# Fitting a minibinder to a glyoxalase surface

How does a small helical protein hold on to a surface that mixes greasy and charged groups? That is the problem posed by our target, a glyoxalase from Actinomycetes. Its site is built from strands and the loops around them, with aromatic rings lying among acids, bases and polar side chains. A binder has to cover the rings without stranding a charge.

Target sequence: MQATKVFANLRVADIEAAKGFYAGYLGLSNEEFNLGWVARCSSPDAQASVQLVTRDLTAAEDSVISVCTDDIDGAYAEARELGYEIVHPLRAEAWGLRRFFVRAPDGNVINVVSHPH

Starting binder, 78 residues: SNKKEKLNEMKDHISPAQGEMMMDFLKEYYGVEDLDELKDYSEEELDEIIDKFAEKYGEEGENIVQFLKYYKELYANQ

Backbone model:
Amino acid sequence: MQATKVFANLRVADIEAAKGFYAGYLGLSNEEFNLGWVARCSSPDAQASVQLVTRDLTAAEDSVISVCTDDIDGAYAEARELGYEIVHPLRAEAWGLRRFFVRAPDGNVINVVSHPH
Amino acid sequence: SNKKEKLNEMKDHISPAQGEMMMDFLKEYYGVEDLDELKDYSEEELDEIIDKFAEKYGEEGENIVQFLKYYKELYANQ
């Protein structure tokens, strides 16, 4: 597979409290979006970003990164062929993405997503 | 536009459990099986949906409430 974008998902207790370090000290001062439980902070030139995420009470496991790809069917087939653990199978979600969760051999959970153009 | 593209990226953060909660509610109370069907709803209808969802799920539904509020701003205020 080929990742086209990768976003770090950093678990924080309070997004507004965390912004002093990420948006202030690290200079990721451009808030691309904020939904209350997730905010994407990026540098002014858009070359660096993080996503600050609070605990989802309904989720069994948090993903450490989100990975975009243009060929999610190929990515899913390859993950299965290589024997990686599928935490959540590939499906088209009714809210408009196709995604699967895979566990890396190190135990980290990866959110692999595809969006319609 | 940037708003529609931004909304699509926000969907990445809806967990399977939260997405199921949202879609089960929409199907049961409004007969909606795909989120795109909400594009045809009025602001008043979307406000009613959001209020009923918040009443039913409380704190556990707050992430979906915030997502639906952004959805309303994107489509109801065109």
């Amino acid at each position: 597979m080929q990742a086209t974008k990768v976003f770090a998902n950093l678990r924080v207790a309070d997004i507004e409290a965390a912004k002093g370090f990420y948006a202030g000290y690290l200079g990721l001062s451009n808030e691309e979006f904020n939904l209350g439980w997730v905010a994407r902070c990026s540098s002014p030139d858009a070359q660096a970003s993080v996503q600050l995420v609070t605990r989802d009470l309904t989720a069994a496991e948090d993903s450490v990164i989100s990975v975009c790809t243009d060929d999610i069917d190929g990515a899913y087939a390859e993950a299965r062929e290589l024997g990686y653990e599928i935490v959540h199978p590939l499906r088209a979600e009714a809210w408009g993405l196709r995604r699967f969760f895979v566990r890396a051999p190190d135990g980290n959970v990866i959110n692999v997503v595809s969006h319609p153009h | 536009s940037n708003k529609k593209e931004k909304l699509n990226e926000m969907k990445d953060h809806i967990s399977p459990a939260q997405g199921e909660m949202m879609m089960d509610f929409l199907k049961e109370y409004y007969g909606v099986e795909d989120l795109d069907e909400l594009k045809d709803y009025s602001e008043e209808e979307l406000d009613e949906i959001i209020d009923k969802f918040a009443e039913k799920y409380g704190e556990e539904g707050e992430n979906i409430v915030q997502f639906l509020k952004y959805y309303k701003e994107l489509y109801a205020n065109q």

Every structure and outcome here is computed, a model's prediction of binding rather than a measurement.

At the outset, the binder's first helix lies across the target's strands, its second reaches target T58 and W95, and its fifth meets target L35 and W37. Each round makes changes to the current lead and is judged against it.

## 1. Q18->K

With Q18->K, the modelled interface improves. In the binder's second helix, lysine rests against target T58 just as glutamine did. A positive charge may suit the nearby target D56, though no salt bridge forms between them. One does appear elsewhere, between binder E5 and target K5, so the benefit could be indirect. This becomes the current lead.

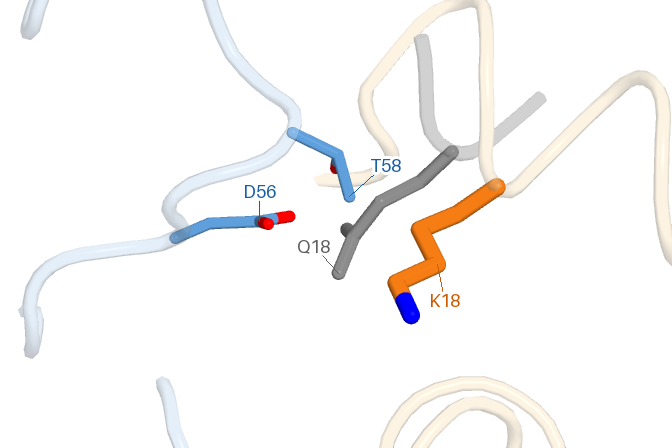
Q18->K beside target D56 and T58, with the old side chain in gray, the new in orange and target residues in blue. Dashes in these pictures mark polar contacts in a single prediction; the text follows the consensus of the predictions, so the two can differ.

## 2. K4->A/K18->R/N63->R

K4->A/K18->R/N63->R scores far above the current lead. Binder R18 keeps target T58 and adds a salt bridge to D56. In the fifth helix, binder N63 only leaned on target W37; arginine also pairs with D56 and hydrogen-bonds to W37, T54 and the backbones of T54 and R55. Binder position 4 has no lasting contact either way. The arginines, long and rich in hydrogen-bond donors, are the likely explanation, though we cannot divide the credit. All three changes carry forward.

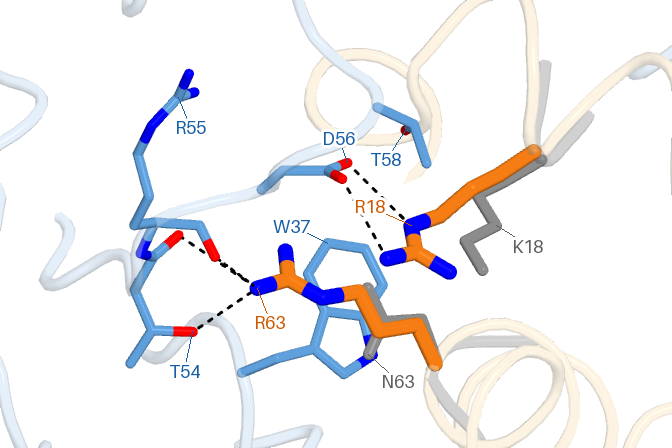
N63->R and K18->R with target W37, T54, R55, D56 and T58.

## 3. K11->T/H13->D

Under K11->T/H13->D, the modelled interface deteriorates sharply. Both positions lie in the binder's first helix. Threonine still touches target W95 but loses lysine's contact with G96. Aspartate keeps histidine's hydrogen bond to target Q51, yet puts a charge against nonpolar W37 and V38. Either could be costly, and neither is kept.

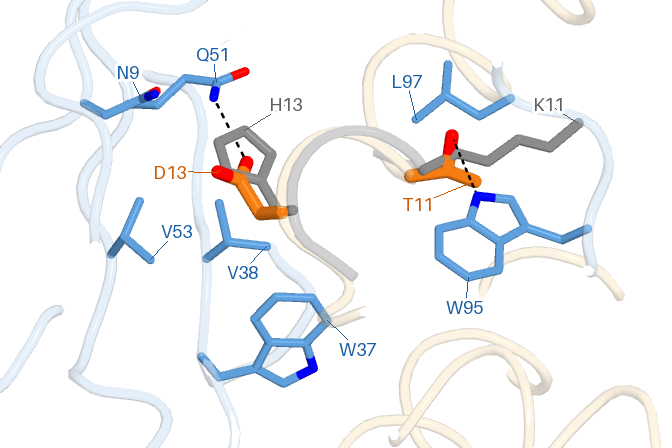
H13->D and K11->T among target W37, V38, Q51 and W95.

## 4. E9->D/Q66->A

E9->D/Q66->A is more likely to bind, by the model. The shorter acid in the binder's first helix gives up a salt bridge to target K5 while keeping R40 and F7. In the fifth helix, alanine touches target L35 as glutamine did. Perhaps smaller side chains settle more easily here, but the contacts offer no clear explanation. Both changes join the current lead.

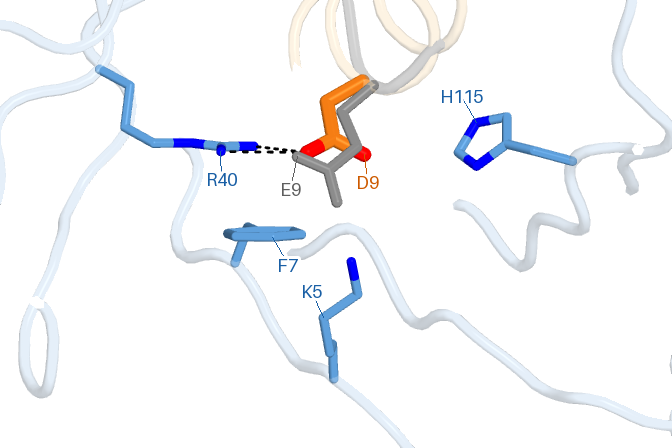
E9->D near target K5, F7 and R40.

## 5. D12->M/H13->Q/R18->K

D12->M/H13->Q/R18->K falls far below the current lead. Methionine at binder 12 adds contact with target F7 but loses the hydrogen bond to H115. Glutamine at 13 trades target V38 for hydrogen bonds to N9 and S66. Lysine at 18 only grazes target D56 and T58, and the salt bridge is gone. With several contacts lost together, no single change takes the blame, and the lead stands.

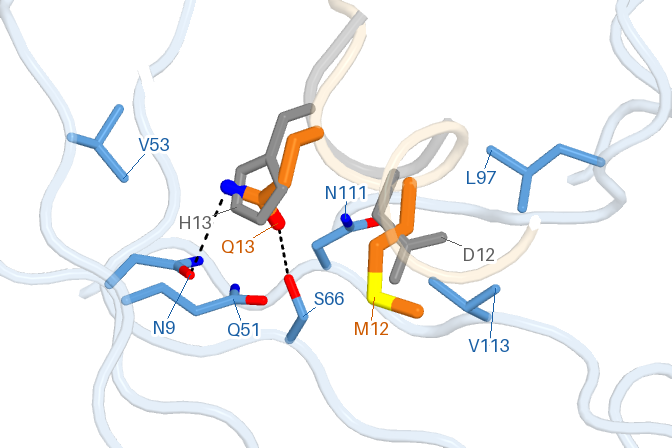
D12->M and H13->Q with target N9, Q51, S66, N111 and V113.

## 6. E5->L/R18->D/E33->M

For E5->L/R18->D/E33->M, predicted binding drops steeply. Leucine at binder 5 exchanges a salt bridge with target K5 for contact with H115 and P116. Aspartate at 18 loses target D56 and T58, plausibly because one acid now repels another. Binder 33, in a loop, hardly reached the target before and makes no lasting contact now. We discard all three.

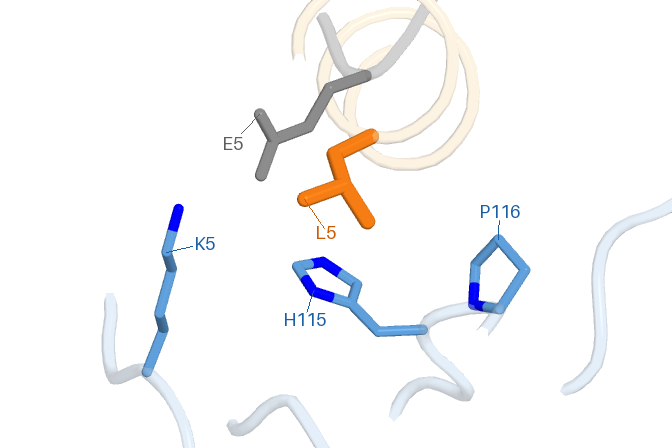
E5->L near target K5, H115 and P116.

## 7. A17->D/E20->Q

A17->D/E20->Q scores well below the current lead, a large loss. In the binder's second helix, position 17 only brushes target T58 either way. Neutral glutamine at 20, however, cannot keep glutamate's salt bridge to target R91. That lost pairing may matter, as may a new acid near the loop bearing target D56. Neither change stays.

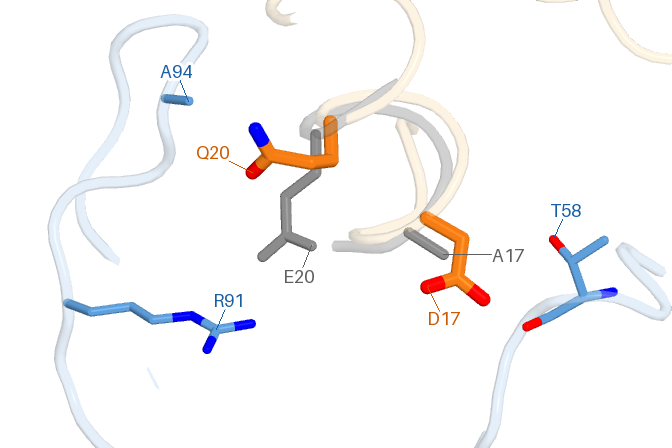
E20->Q and A17->D with target T58, R91 and A94.

## 8. D12->M

On its own, D12->M makes the modelled interface deteriorate. The binder's backbone still bonds to target R99 and N111, and the side chain still touches V113, but methionine cannot replace aspartate's hydrogen bond to H115. Binder N8 lets go of that histidine too. A small polar group seems better suited here. The drop is smaller than in round 5, suggesting that the other changes added to that loss. D12 stays.

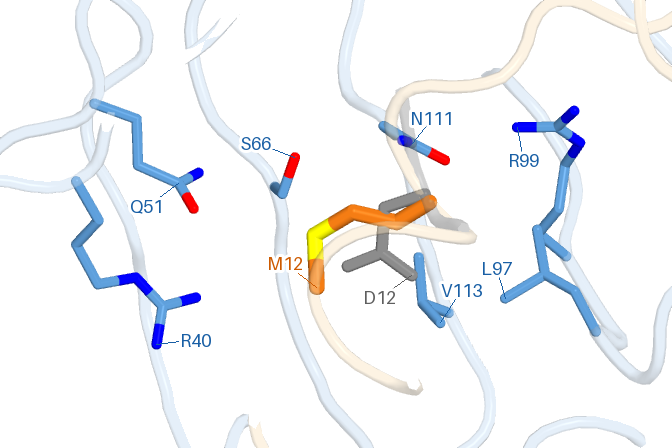
D12->M among target R99, N111 and V113.

## 9. L35->K

L35->K leaves the binder far less likely to bind, by the model. This leucine, in the binder's third helix, lies against target W95. Lysine keeps that contact and adds G96, so simply touching more of the target is not enough. The likely cost is a charge placed where leucine offered a greasy surface, to the tryptophan and perhaps to the binder's own core. We keep leucine.

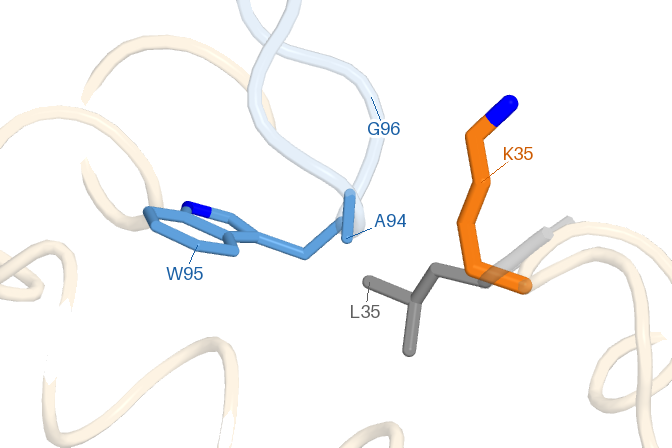
L35->K beside target A94, W95 and G96.

## 10. N8->E/D34->Q

N8->E/D34->Q scores below the current lead. Binder N8 sat against target H115 and hydrogen-bonded to it through the backbone; glutamate merely skims G96. Binder D12 also loses its bond to H115. Since binder loop position 34 scarcely meets target A94 before or after, the loosened histidine is the more visible suspect. The lead is unchanged.

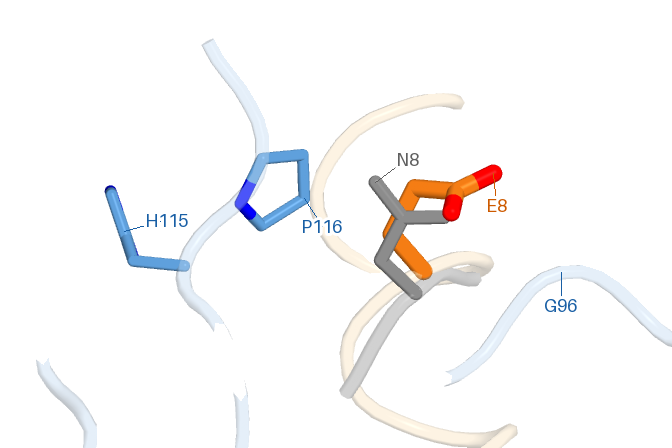
N8->E with target G96, H115 and P116.

## 11. N8->D/H13->Q/R18->H

With N8->D/H13->Q/R18->H, the modelled interface holds about level. Aspartate at binder 8, the same size as asparagine, preserves the contacts with target H115. Glutamine at 13 keeps target W37 and swaps V38 and Q51 for hydrogen bonds to N9 and S66. Histidine at 18 replaces the salt bridge with hydrogen bonds to target D56 and T58. These look like fair exchanges, though gains could mask losses, and none is adopted.

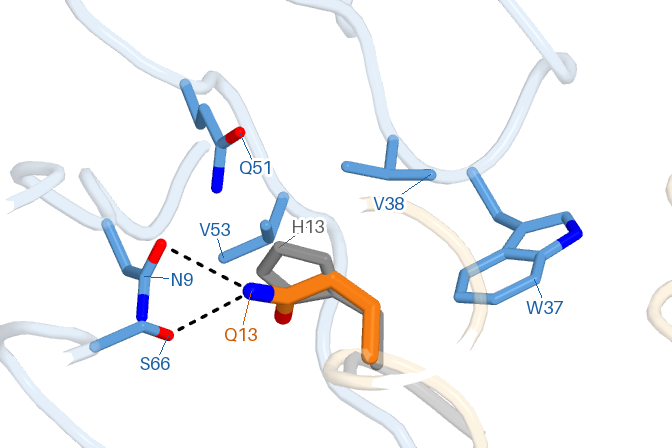
H13->Q among target N9, W37, V38, Q51 and S66.

## 12. K6->Y

K6->Y scores about the same as the current lead. In the binder's first helix, tyrosine covers target E32 and F33 as lysine did, and bonds to E32 itself in place of its backbone. A positive charge therefore seems dispensable here. Binder N8 loses target H115 at no net cost, which cautions us against leaning on that contact to explain other rounds. Lysine remains.

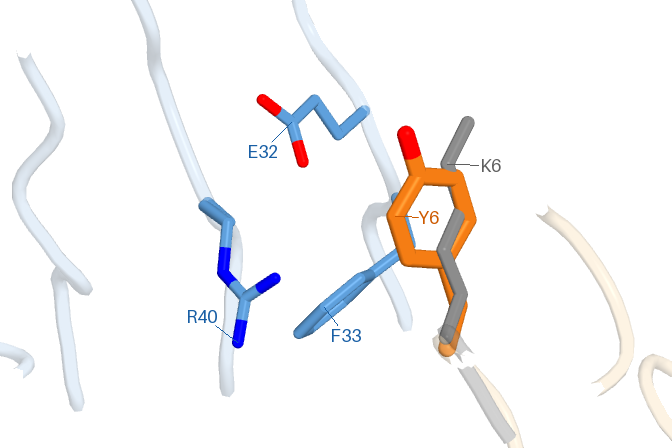
K6->Y beside target E32, F33 and R40.

## 13. D9->P/D12->N

D9->P/D12->N scores far lower, and the model can no longer place the binder reliably. Binder D9 had paired with target R40, and D12 had bonded to H115. Both charges are now removed, and proline, lacking an amide hydrogen, may disrupt the first helix. That remains a guess without a dependable structure. We drop the pair.

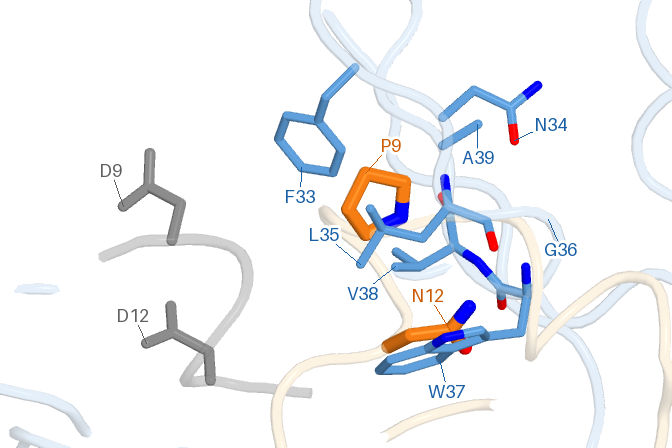
D12->N and D9->P, laid onto the earlier design's pose, with target residues F33 through A39.

## 14. D12->M/E73->K

The modelled interface deteriorates with D12->M/E73->K. Methionine at binder 12 touches target L97 and V113 but again forfeits the hydrogen bond to H115. Position 73, in the binder's fifth helix, has no persistent target contact with either charge. The result resembles round 8, so the methionine probably accounts for it. Neither change is kept.

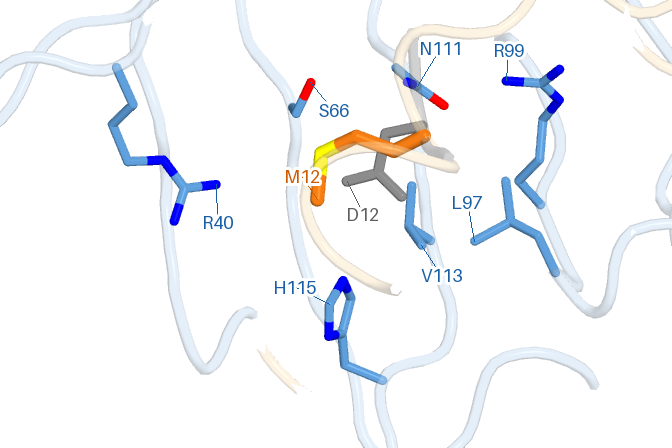
D12->M with target L97, R99, N111, V113 and H115.

## 15. R18->K/G19->F/E33->A

By the model, R18->K/G19->F/E33->A is much less likely to bind, and no trustworthy placement emerges. Binder G19 lay just within reach of target W95, so a phenyl ring may have no room there. The arginine that paired with target D56 is also replaced, while binder E33 had only a glancing contact with A94. Crowding is plausible but unproven, and the lead stands.

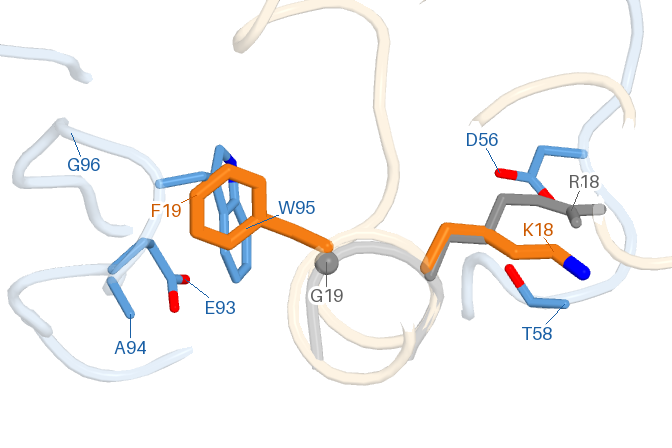
R18->K and G19->F, laid onto the earlier design's pose, near target D56, T58, A94 and W95.

## 16. P16->T/D34->M/R63->K

P16->T/D34->M/R63->K leaves predicted binding essentially unchanged. Where binder P16 rested on target H88, threonine hydrogen-bonds to H88, E93 and R99. Methionine at binder 34 settles against target A94. Lysine at 63 loses target T54 but keeps W37 and the R55 backbone and forms a salt bridge with D56, so it appears to do much of arginine's job. The new contacts bring no net gain, and we leave them behind.

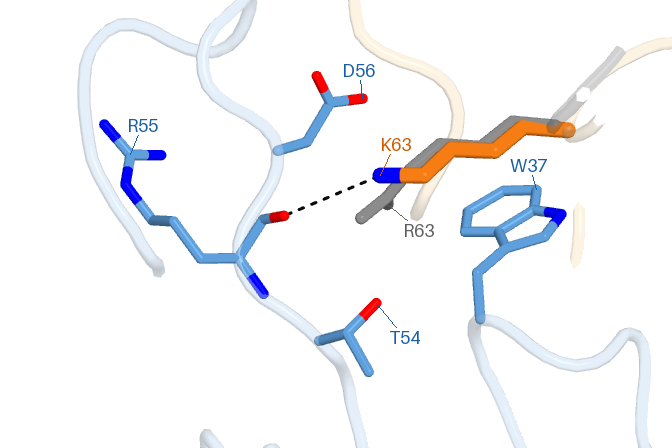
R63->K with target W37, T54, R55 and D56.

## 17. A17->T

A17->T scores on a par with the current lead. Threonine in the binder's second helix makes fuller contact with target T58 than alanine did, to no evident benefit. The position seems tolerant of small neutral side chains, and alanine stays.

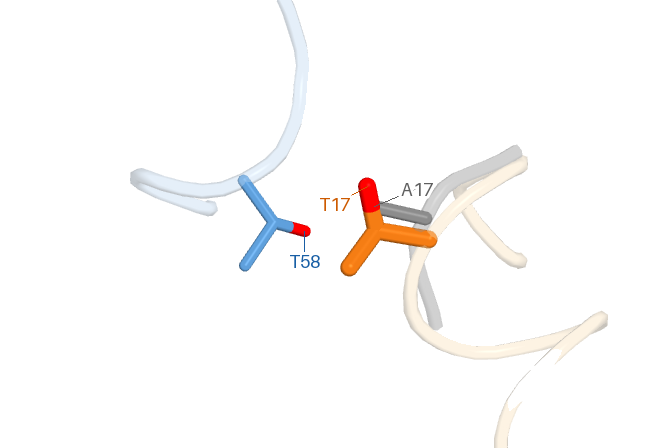
A17->T beside target T58.

## 18. K6->Q/R63->T

K6->Q/R63->T brings a large deterioration in the modelled interface. Glutamine at binder 6 still covers target E32 and F33 but loses the bond to the E32 backbone. Threonine at 63 keeps only its packing against target W37, giving up T54, R55 and D56. Position 6 has already tolerated tyrosine, so the short side chain at 63 is the likelier cause, though it is not tested alone. Neither change is kept.

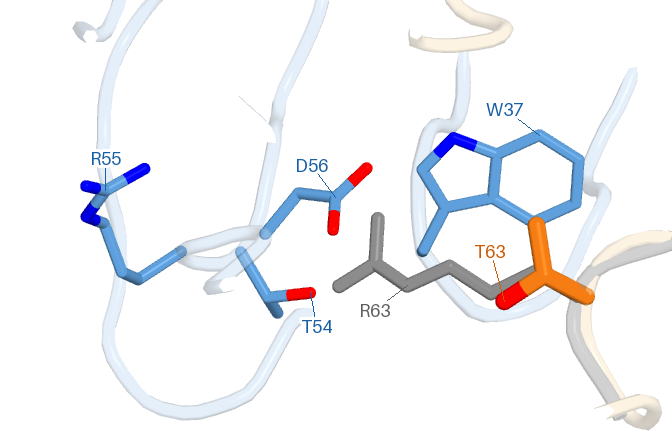
R63->T with target W37, T54, R55 and D56.

## What this target wants

The best design is the lead from round 4, carrying K4->A/E9->D/Q18->R/N63->R/Q66->A. It scores far above the start, and the model is confident in its interface.

Final binder: SNKAEKLNDMKDHISPARGEMMMDFLKEYYGVEDLDELKDYSEEELDEIIDKFAEKYGEEGERIVAFLKYYKELYANQ

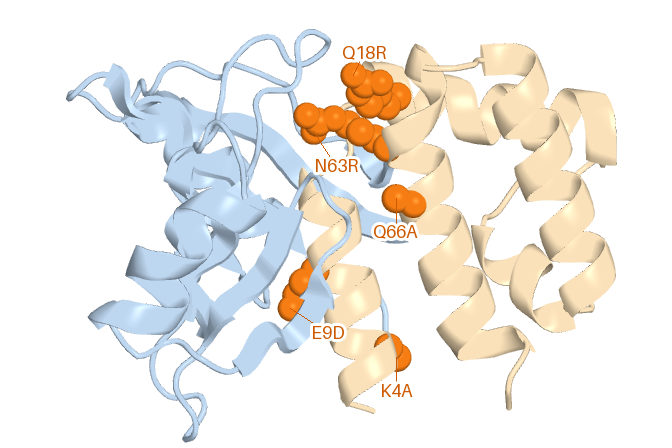
The final complex, with the target in pale blue, the binder in pale orange and side chains that differ from the start as orange spheres.

The predictions favor long hydrogen-bond donors directed at the target's T54–T58 loop. Arginines at binder 18 and 63 come with the largest gain, while histidine at 18 and lysine at 63 are tolerated in combination with other changes.

Along the first helix, the favored design pairs binder E5 with target K5, D9 with R40, and D12 with H115, and the binder backbone at 12 and 14 bonds to target R99. In the second helix, binder E20 pairs with target R91. The nonpolar part of the interface gathers around target W95, covered by binder K11, I14, M22, M23 and L35, and around target F33, L35 and W37, met by binder M10, H13, R63, A66 and Y70.

The clearest things to avoid, each tested alone, are methionine at binder 12 and lysine at binder 35. Combined changes also warn against acids at binder 13, 17 and 18, proline at 9, bulk at 19, a short side chain at 63 and loss of the charge at 20. Throughout, the model appears to reward suitable chemistry more than added contact.